Designing a minibinder against a Sphingobium response regulator receiver protein

The target is a putative response regulator receiver protein from Sphingobium.

Target sequence: MIMESAPVSAARHQMLLLEDDPGVRRSMQLVFQGQGYDVRAFASGEALLGDARAVQAACLIADYALAGKDGISVLSSLRSAGWQGPALLVSAFATPDLERRARQAGFAEIFEKPVKLHLLMDALERARAGQQAPDTLC

Starting binder sequence: SMDPKEIREILREVDDEEFRKEVEAALSKDAKAALRALVEIIREDEEKEDLAEKVLRAIIKRYGDEAIEFIWNYAQENR

Modelled complex:
Amino acid sequence: MIMESAPVSAARHQMLLLEDDPGVRRSMQLVFQGQGYDVRAFASGEALLGDARAVQAACLIADYALAGKDGISVLSSLRSAGWQGPALLVSAFATPDLERRARQAGFAEIFEKPVKLHLLMDALERARAGQQAPDTLC
Amino acid sequence: SMDPKEIREILREVDDEEFRKEVEAALSKDAKAALRALVEIIREDEEKEDLAEKVLRAIIKRYGDEAIEFIWNYAQENR
């Protein structure tokens, strides 16, 4: 008997990436593709929110500072549309106010740029593994 | 470490002479200069963006974490 998991495994590894710098965006896409992710990369929050398949993704990594809708507004919109995946925020400045607003929107962690890859990967693994567990108990 | 001779072999498979010359010019300094050039091509040249990504992917396949960490750090630090 063969497991009927192929479509689920593709959806399980789909990542939304929101970053407006083409060099950073493509570099991140290459890195996460090498880790087994199917990366859907967007230069703007509007493009991400206009993608009908966005709500099927397993996770989100979003830059905060974007032209138009910022990363927090994008996650808030995704949550309003019913998307419940783990999300990580990246920002040039991680002030206490930004951290509070990010957590209120549902981000699992916020990182200040430049972010070390292994820290981001570890946080992503924690957020995906703990999807069913309360964050307050970490 | 990343070997310029191996990166030049990857470039030889690219069917775009102008692109090869641009990246080889950077590669004459060292492998990291070539990686920087590839990231900057992605930023500046929509027509060659996919080609630069393809070459970066091949370099990442050959060198793994060394290439990944450099590309990752360079792209973020020069944003």
């Amino acid at each position: 008997m063969i497991m009927e998991s192929a479509p689920v495994s593709a959806a399980r590894h789909q990542m939304l990436l929101l970053e407006d710098d083409p060099g950073v965006r493509r570099s991140m896409q290459l890195v996460f593709q090498g880790q087994g992710y199917d990366v859907r990369a967007f230069a703007s929050g509007e493009a991400l929110l206009g993608d009908a398949r966005a709500v099927q993704a397993a996770c989100l990594i979003a830059d905060y500072a974007l032209a138009g809708k910022d990363g927090i507004s994008v996650l808030s919109s995704l949550r309003s549309a019913g998307w419940q995946g783990p999300a990580l925020l990246v920002s040039a400045f991680a002030t206490p106010d930004l951290e509070r607003r990010a957590r209120q929107a549902g981000f699992a962690e916020i990182f200040e740029k430049p972010v070390k890859l292994h820290l981001l990967m570890d946080a992503l693994e924690r957020a995906r593994a703990g999807q069913q567990a309360p964050d307050t108990l970490c | 470490s990343m070997d310029p001779k191996e990166i030049r072999e990857i470039l030889r498979e690219v069917d775009d002479e102008e692109f090869r010359k641009e990246v080889e010019a950077a590669l004459s300094k060292d492998a990291k200069a070539a990686l920087r050039a590839l990231v900057e091509i992605i930023r500046e040249d929509e027509e060659k963006e996919d080609l630069a990504e393809k070459v970066l992917r091949a370099i990442i396949k050959r060198y793994g974490d060394e290439a990944i960490e450099f590309i990752w750090n360079y792209a973020q630090e020069n944003r």

All structures here are computed models, so every effect on binding is a prediction rather than a measurement.

The first variant makes two substitutions in the binder, E49V and Q76M. E49, in helix 4, forms a salt bridge with target R26, while Q76, in helix 5, lies against target P114 and hydrogen bonds to the backbone of V115. The prediction is a better binder, and this becomes the parent, the design on which further substitutions are made. V49 only grazes R26, and M76 rests on target K113 and P114. Nonpolar side chains may suit these sites better than polar ones, which must shed water to bind, but this variant cannot apportion the credit.

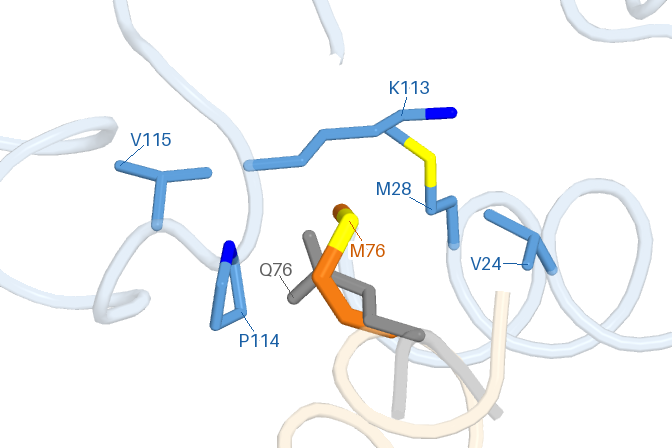
Q76M beside target V24, M28, K113, P114 and V115, with the old side chain gray, the new one orange and target residues blue. In every panel, a dashed line is a polar contact in that particular model; the discussion ignores those that don't recur across predictions.

Next come K21R and I42L. Binder K21, in helix 2, makes no lasting target contact, and I42, in helix 3, leans on target R26. The modelled binder holds the target more tightly than the parent does, so both are carried forward. R21 also stays clear of the target. L42 keeps the packing and adds a hydrogen bond from its backbone to R26, while binder E53 loses its salt bridge to that arginine. Leucine may let R26 settle differently, though K21R could contribute indirectly.

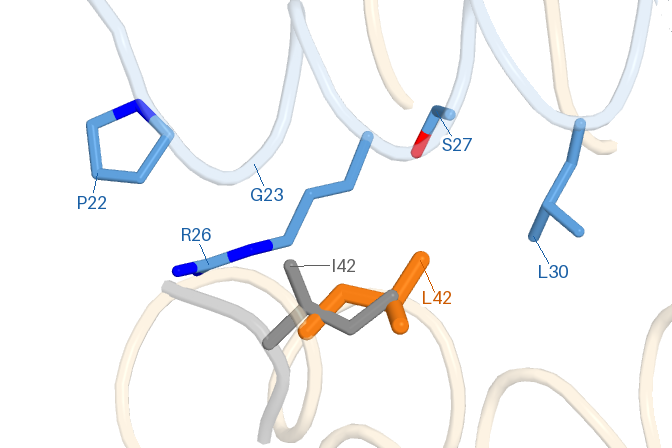
I42L with target P22, G23, R26, S27 and L30.

V49D and M76L replace binder residues that now rest on target R26 and K113, respectively. This variant should come out behind the parent. D49 forms a salt bridge with R26, as do binder D50 and E53, but the L42 backbone bond disappears. L76 only brushes target V24 and M28. Either the rearrangement around R26 or the shorter reach of leucine could be responsible.

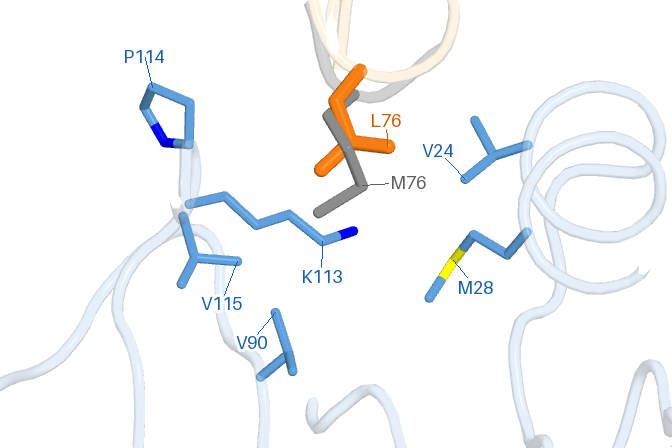
M76L with target V24, M28, V90, K113, P114 and V115.

R57Y and I60L both lie in binder helix 4. The original residues each touch target L30, and R57 also hydrogen bonds to target Q33. Predicted affinity declines sharply. Both replacements still touch L30, but the bond to Q33 is gone. That loss may matter, as may the fit of a rigid ring or a differently branched side chain against L30.

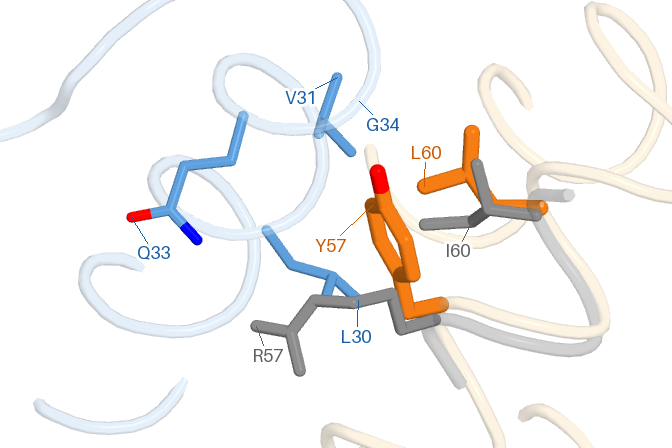
R57Y and I60L with target L30, V31, Q33 and G34.

V49D is now paired with R79Y. V49 sits against target R26, and R79, the binder's C-terminal residue, has no stable target contact in this parent. The models give a worse binder. Y79 reaches target V24, and binder M76 gains contact with target M28. Once again D49, D50 and E53 pair with R26 while the L42 backbone bond is lost. The repetition casts suspicion on aspartate at 49, without isolating it.

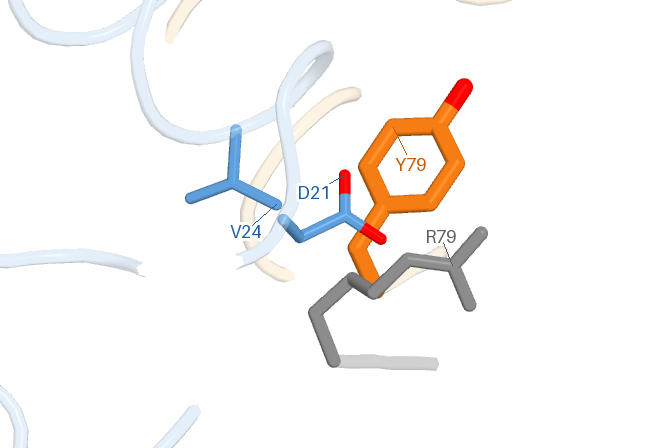
R79Y with target D21 and V24.

Another variant combines V49E, at the contact with target R26, and V55A, at a helix 4 position with no regular target contact. The binder is expected to hold on far more loosely than the parent does. E49 packs against R26 and forms a salt bridge, while A55 remains out of contact. The contacts do not explain the drop, and the smaller alanine might also weaken the binder's own packing.

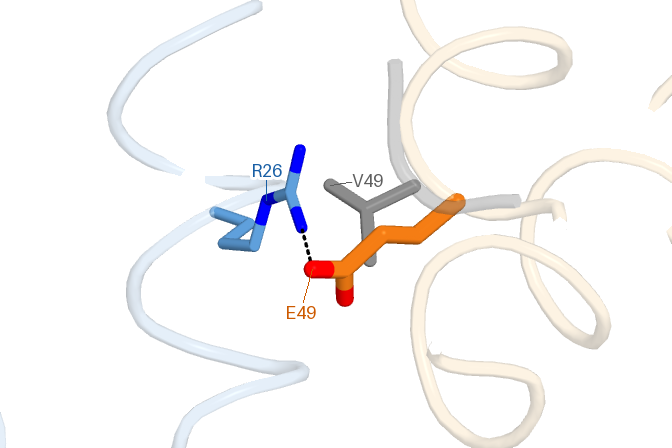
V49E, from the variant that also carries V55A, with target R26.

V49E is then made alone, changing only the valine beside target R26. It should fall far behind the parent, so V55A is not needed to account for the previous result. E49, D50 and E53 of the binder all form salt bridges with R26, and the L42 backbone bond is lost. Crowding acids around one exposed arginine probably costs more in desolvation and mutual repulsion than it returns. The result also suggests that E49V contributed to the first gain.

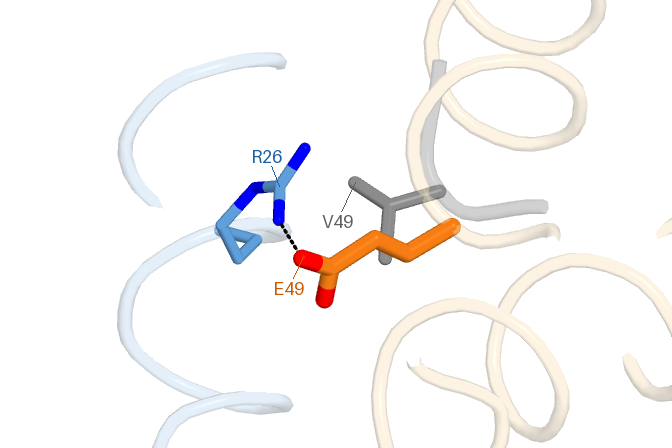
V49E as a single substitution, with target R26.

R57L replaces the binder arginine that lies on target L30 and hydrogen bonds to Q33. Computed affinity declines. Leucine keeps the L30 contact but cannot make the hydrogen bond. Arginine probably suits this site because it offers a hydrocarbon stem to L30 and a polar tip to the surroundings.

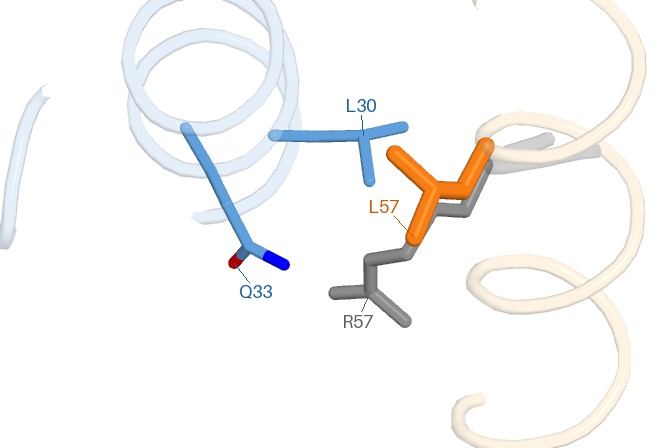
R57L with target L30 and Q33.

L42I and M76F alter the binder leucine that packs and hydrogen bonds with target R26, and the methionine on target K113. The prediction is a much worse binder. I42 keeps the packing without the backbone bond, and binder E53 trades its contact with target L30 for a salt bridge to R26. F76 touches target M28, K113, P114 and V115. Its broader contact does not rescue the variant, perhaps because a rigid ring adapts less well than methionine, though L42I may be to blame.

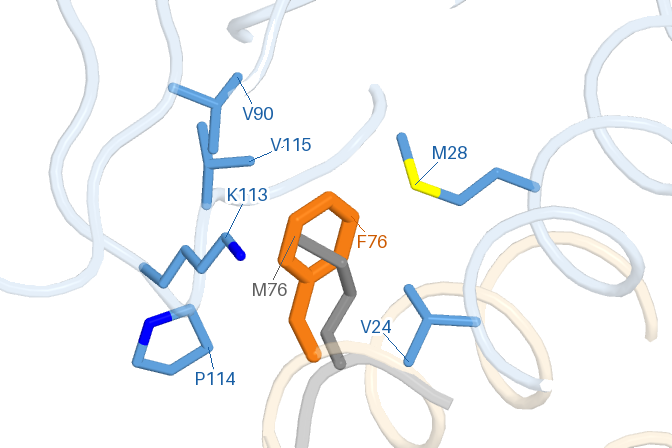
M76F with target V24, M28, V90, K113, P114 and V115.

R57N and M76Q change the binder's contacts with target L30 and Q33 at one site and K113 at the other. The modelled grip is much looser than the parent's. The short N57 hardly reaches L30 and makes no bond to Q33. Q76 recovers its original contact with target P114 and its hydrogen bond to the V115 backbone. That bond evidently cannot offset what is given up, which is probably nonpolar packing at one or both sites.

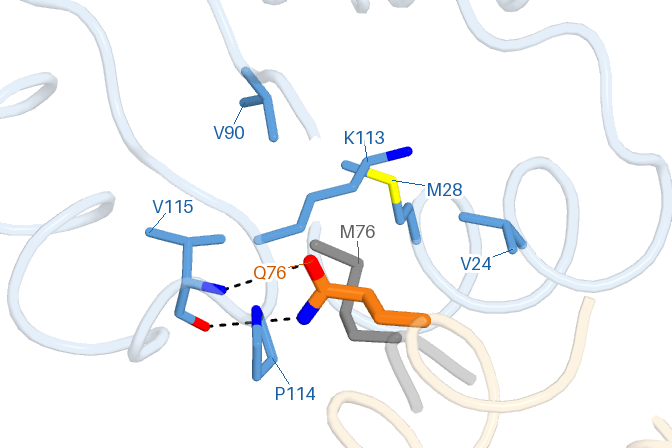
M76Q with target V24, M28, V90, K113, P114 and V115.

L42I returns alongside L56N. Binder L42 engages target R26, and L56, in helix 4, lies on target L30. The variant is expected to trail the parent. I42 again lacks the backbone bond, and N56 still meets L30, although an amide is a poor partner for leucine. Binder E53 replaces V49 in packing against R26, and M76 shifts from target K113 to V24 and M28. Either substitution could explain the decline.

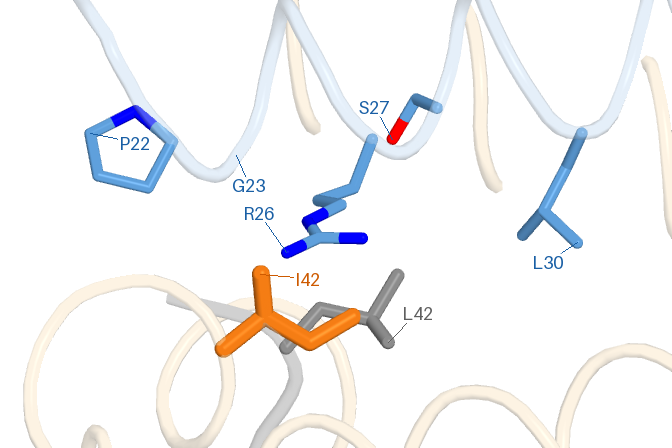
L42I with target P22, G23, R26, S27 and L30.

E53K reverses the charge of a binder helix 4 residue that touches target L30. Predicted affinity improves, and this is the new parent. K53 lies against both L30 and target R26, despite bringing a positive charge close to the arginine. Its long hydrocarbon stem may supply useful packing, and removing an acid may relieve crowding among the binder's nearby carboxylates. Judging by the nearest charge alone would mislead here.

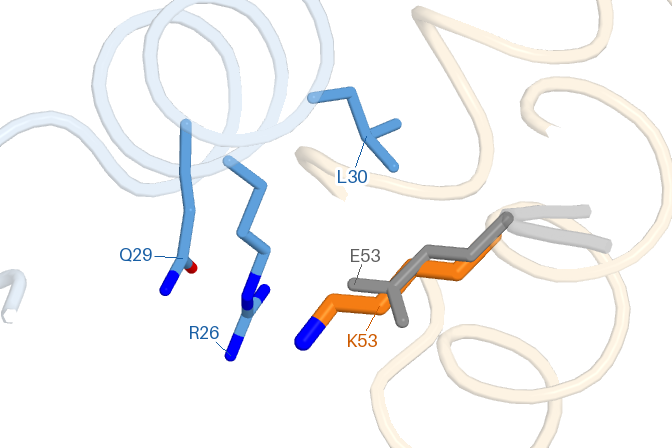
E53K with target R26, Q29 and L30.

V39D changes a binder helix 3 valine that only skims target S27. The result is a worse predicted binder. D39 hydrogen bonds to S27, but binder K53 loses contact with target L30. One hydrogen bond probably does not repay the cost of partly burying a carboxylate.

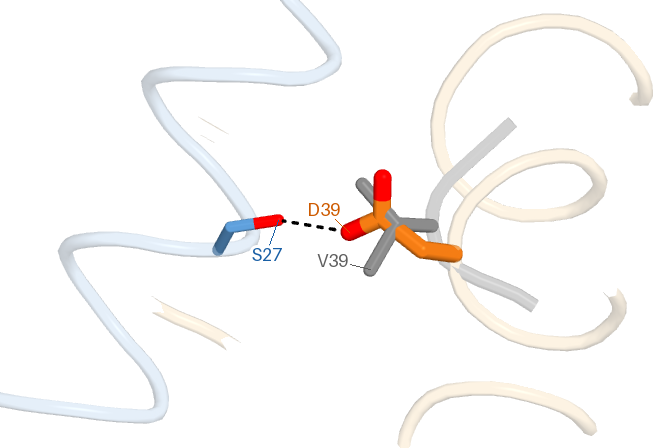
V39D with target S27.

L42M is combined with M76Q. Binder L42 engages target R26, while M76 in this parent lightly touches target V24, M28 and K113 to V115. The binder is predicted to hold on much more loosely. M42 keeps the backbone bond and extends its packing to target S27 and L30. Q76 again bonds to the V115 backbone, and binder I71 loses contact with target V31. Both variants that restore glutamine fare very badly, which points toward position 76, although neither tests it alone.

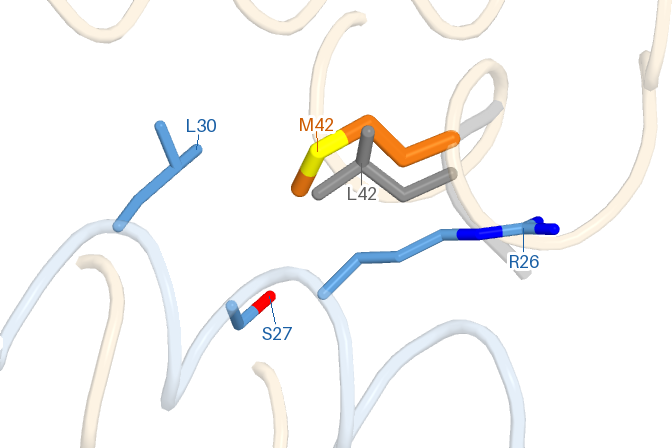
L42M with target R26, S27 and L30.

I68A and R79S shorten two binder side chains. I68, in helix 5, contacts target V31 and G34, and R79 has no persistent partner on the target. The variant should come out ahead, and it becomes the parent. A68 still touches V31, S79 meets target V24, and M76 settles onto V24 and V115, though I71 loses its contact with V31. Less bulk may let helix 5 seat differently, but the two effects cannot be separated.

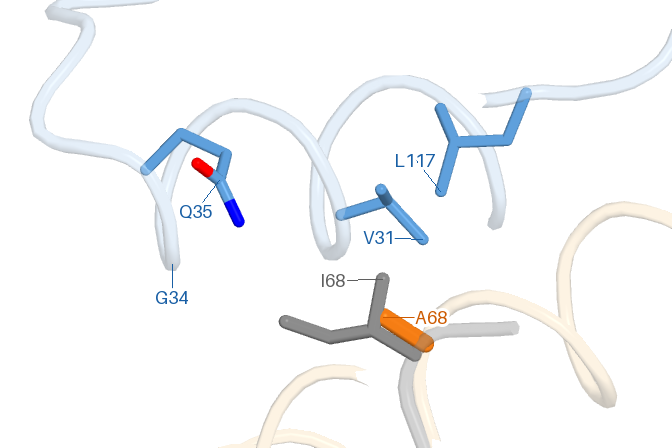
I68A with target V31, G34, Q35 and L117.

V49E and A68I restore starting residues at the binder's contacts with target R26 and V31. Computed affinity falls steeply. I68 touches V31, as alanine did. E49 forms a salt bridge with R26, while binder E46 loses its own and K53 moves away from the arginine. Since V49E alone is very costly in an earlier parent, this says little about position 68.

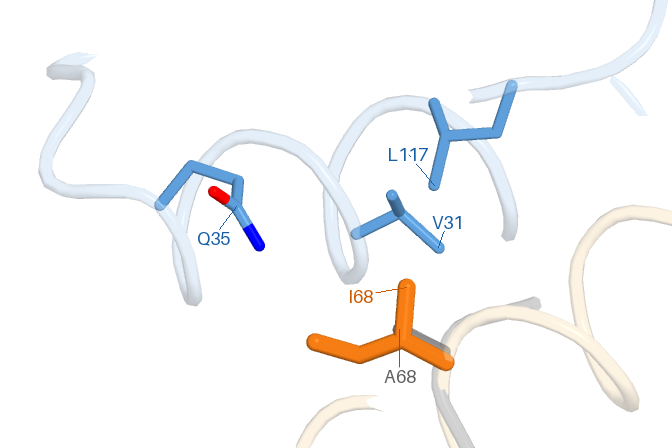
A68I with target V31, Q35 and L117.

S79D puts an acid on the binder's terminal residue, where serine touches target V24. No real change in binding is predicted, and the parent keeps serine. D79 retains the V24 contact and forms a salt bridge with target K113, but it also touches target D21 and lies near E19. Attraction and repulsion plausibly cancel.

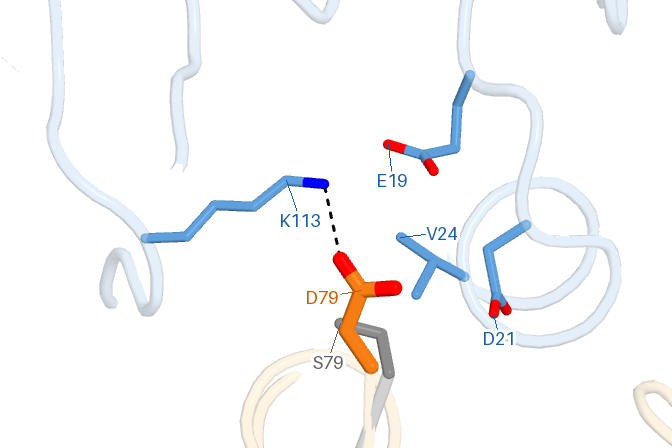
S79D with target E19, D21, V24 and K113.

The best design overall carries K21R, I42L, E49V, E53K, I68A, Q76M and R79S. It is predicted to bind far better than the starting design, and its interface is modelled with confidence.

Final binder sequence: SMDPKEIREILREVDDEEFRREVEAALSKDAKAALRALVEILREDEEKVDLAKKVLRAIIKRYGDEAAEFIWNYAMENS

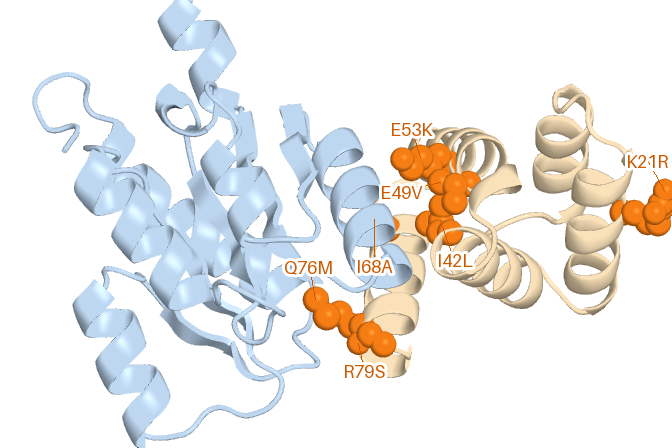
The final complex, with the target pale blue, the binder pale orange and side chains that differ from the start as orange spheres.

The predictions favor a binder that covers the nonpolar surface of the target helix running from P22 to Q35 and reaches the loop from K113 to V115. Binder W72 sits against target M28, V31, F32, L117 and L120 and hydrogen bonds to the V115 backbone. Binder L56 and I60 cover target L30, and R43 pairs with target D21. These contacts persist from the start, although W72 and R43 are never varied, and L56 and I60 only alongside other substitutions.

Around target R26, the models favor leucine at binder position 42, valine at 49 and lysine at 53, with E46 providing a salt bridge. Position 57 does best with a long, polar-tipped arginine over target L30. In helix 5 and at the terminus, the favored combination is a flexible, nonpolar methionine at 76 with small residues at 68 and 79, though this evidence comes from paired substitutions.

The predictions argue against acids at binder positions 39 and 49, above all glutamate at 49, and more tentatively against isoleucine at 42 and glutamine at 76. On this target, a new salt bridge or hydrogen bond is not in itself a sign of better predicted binding.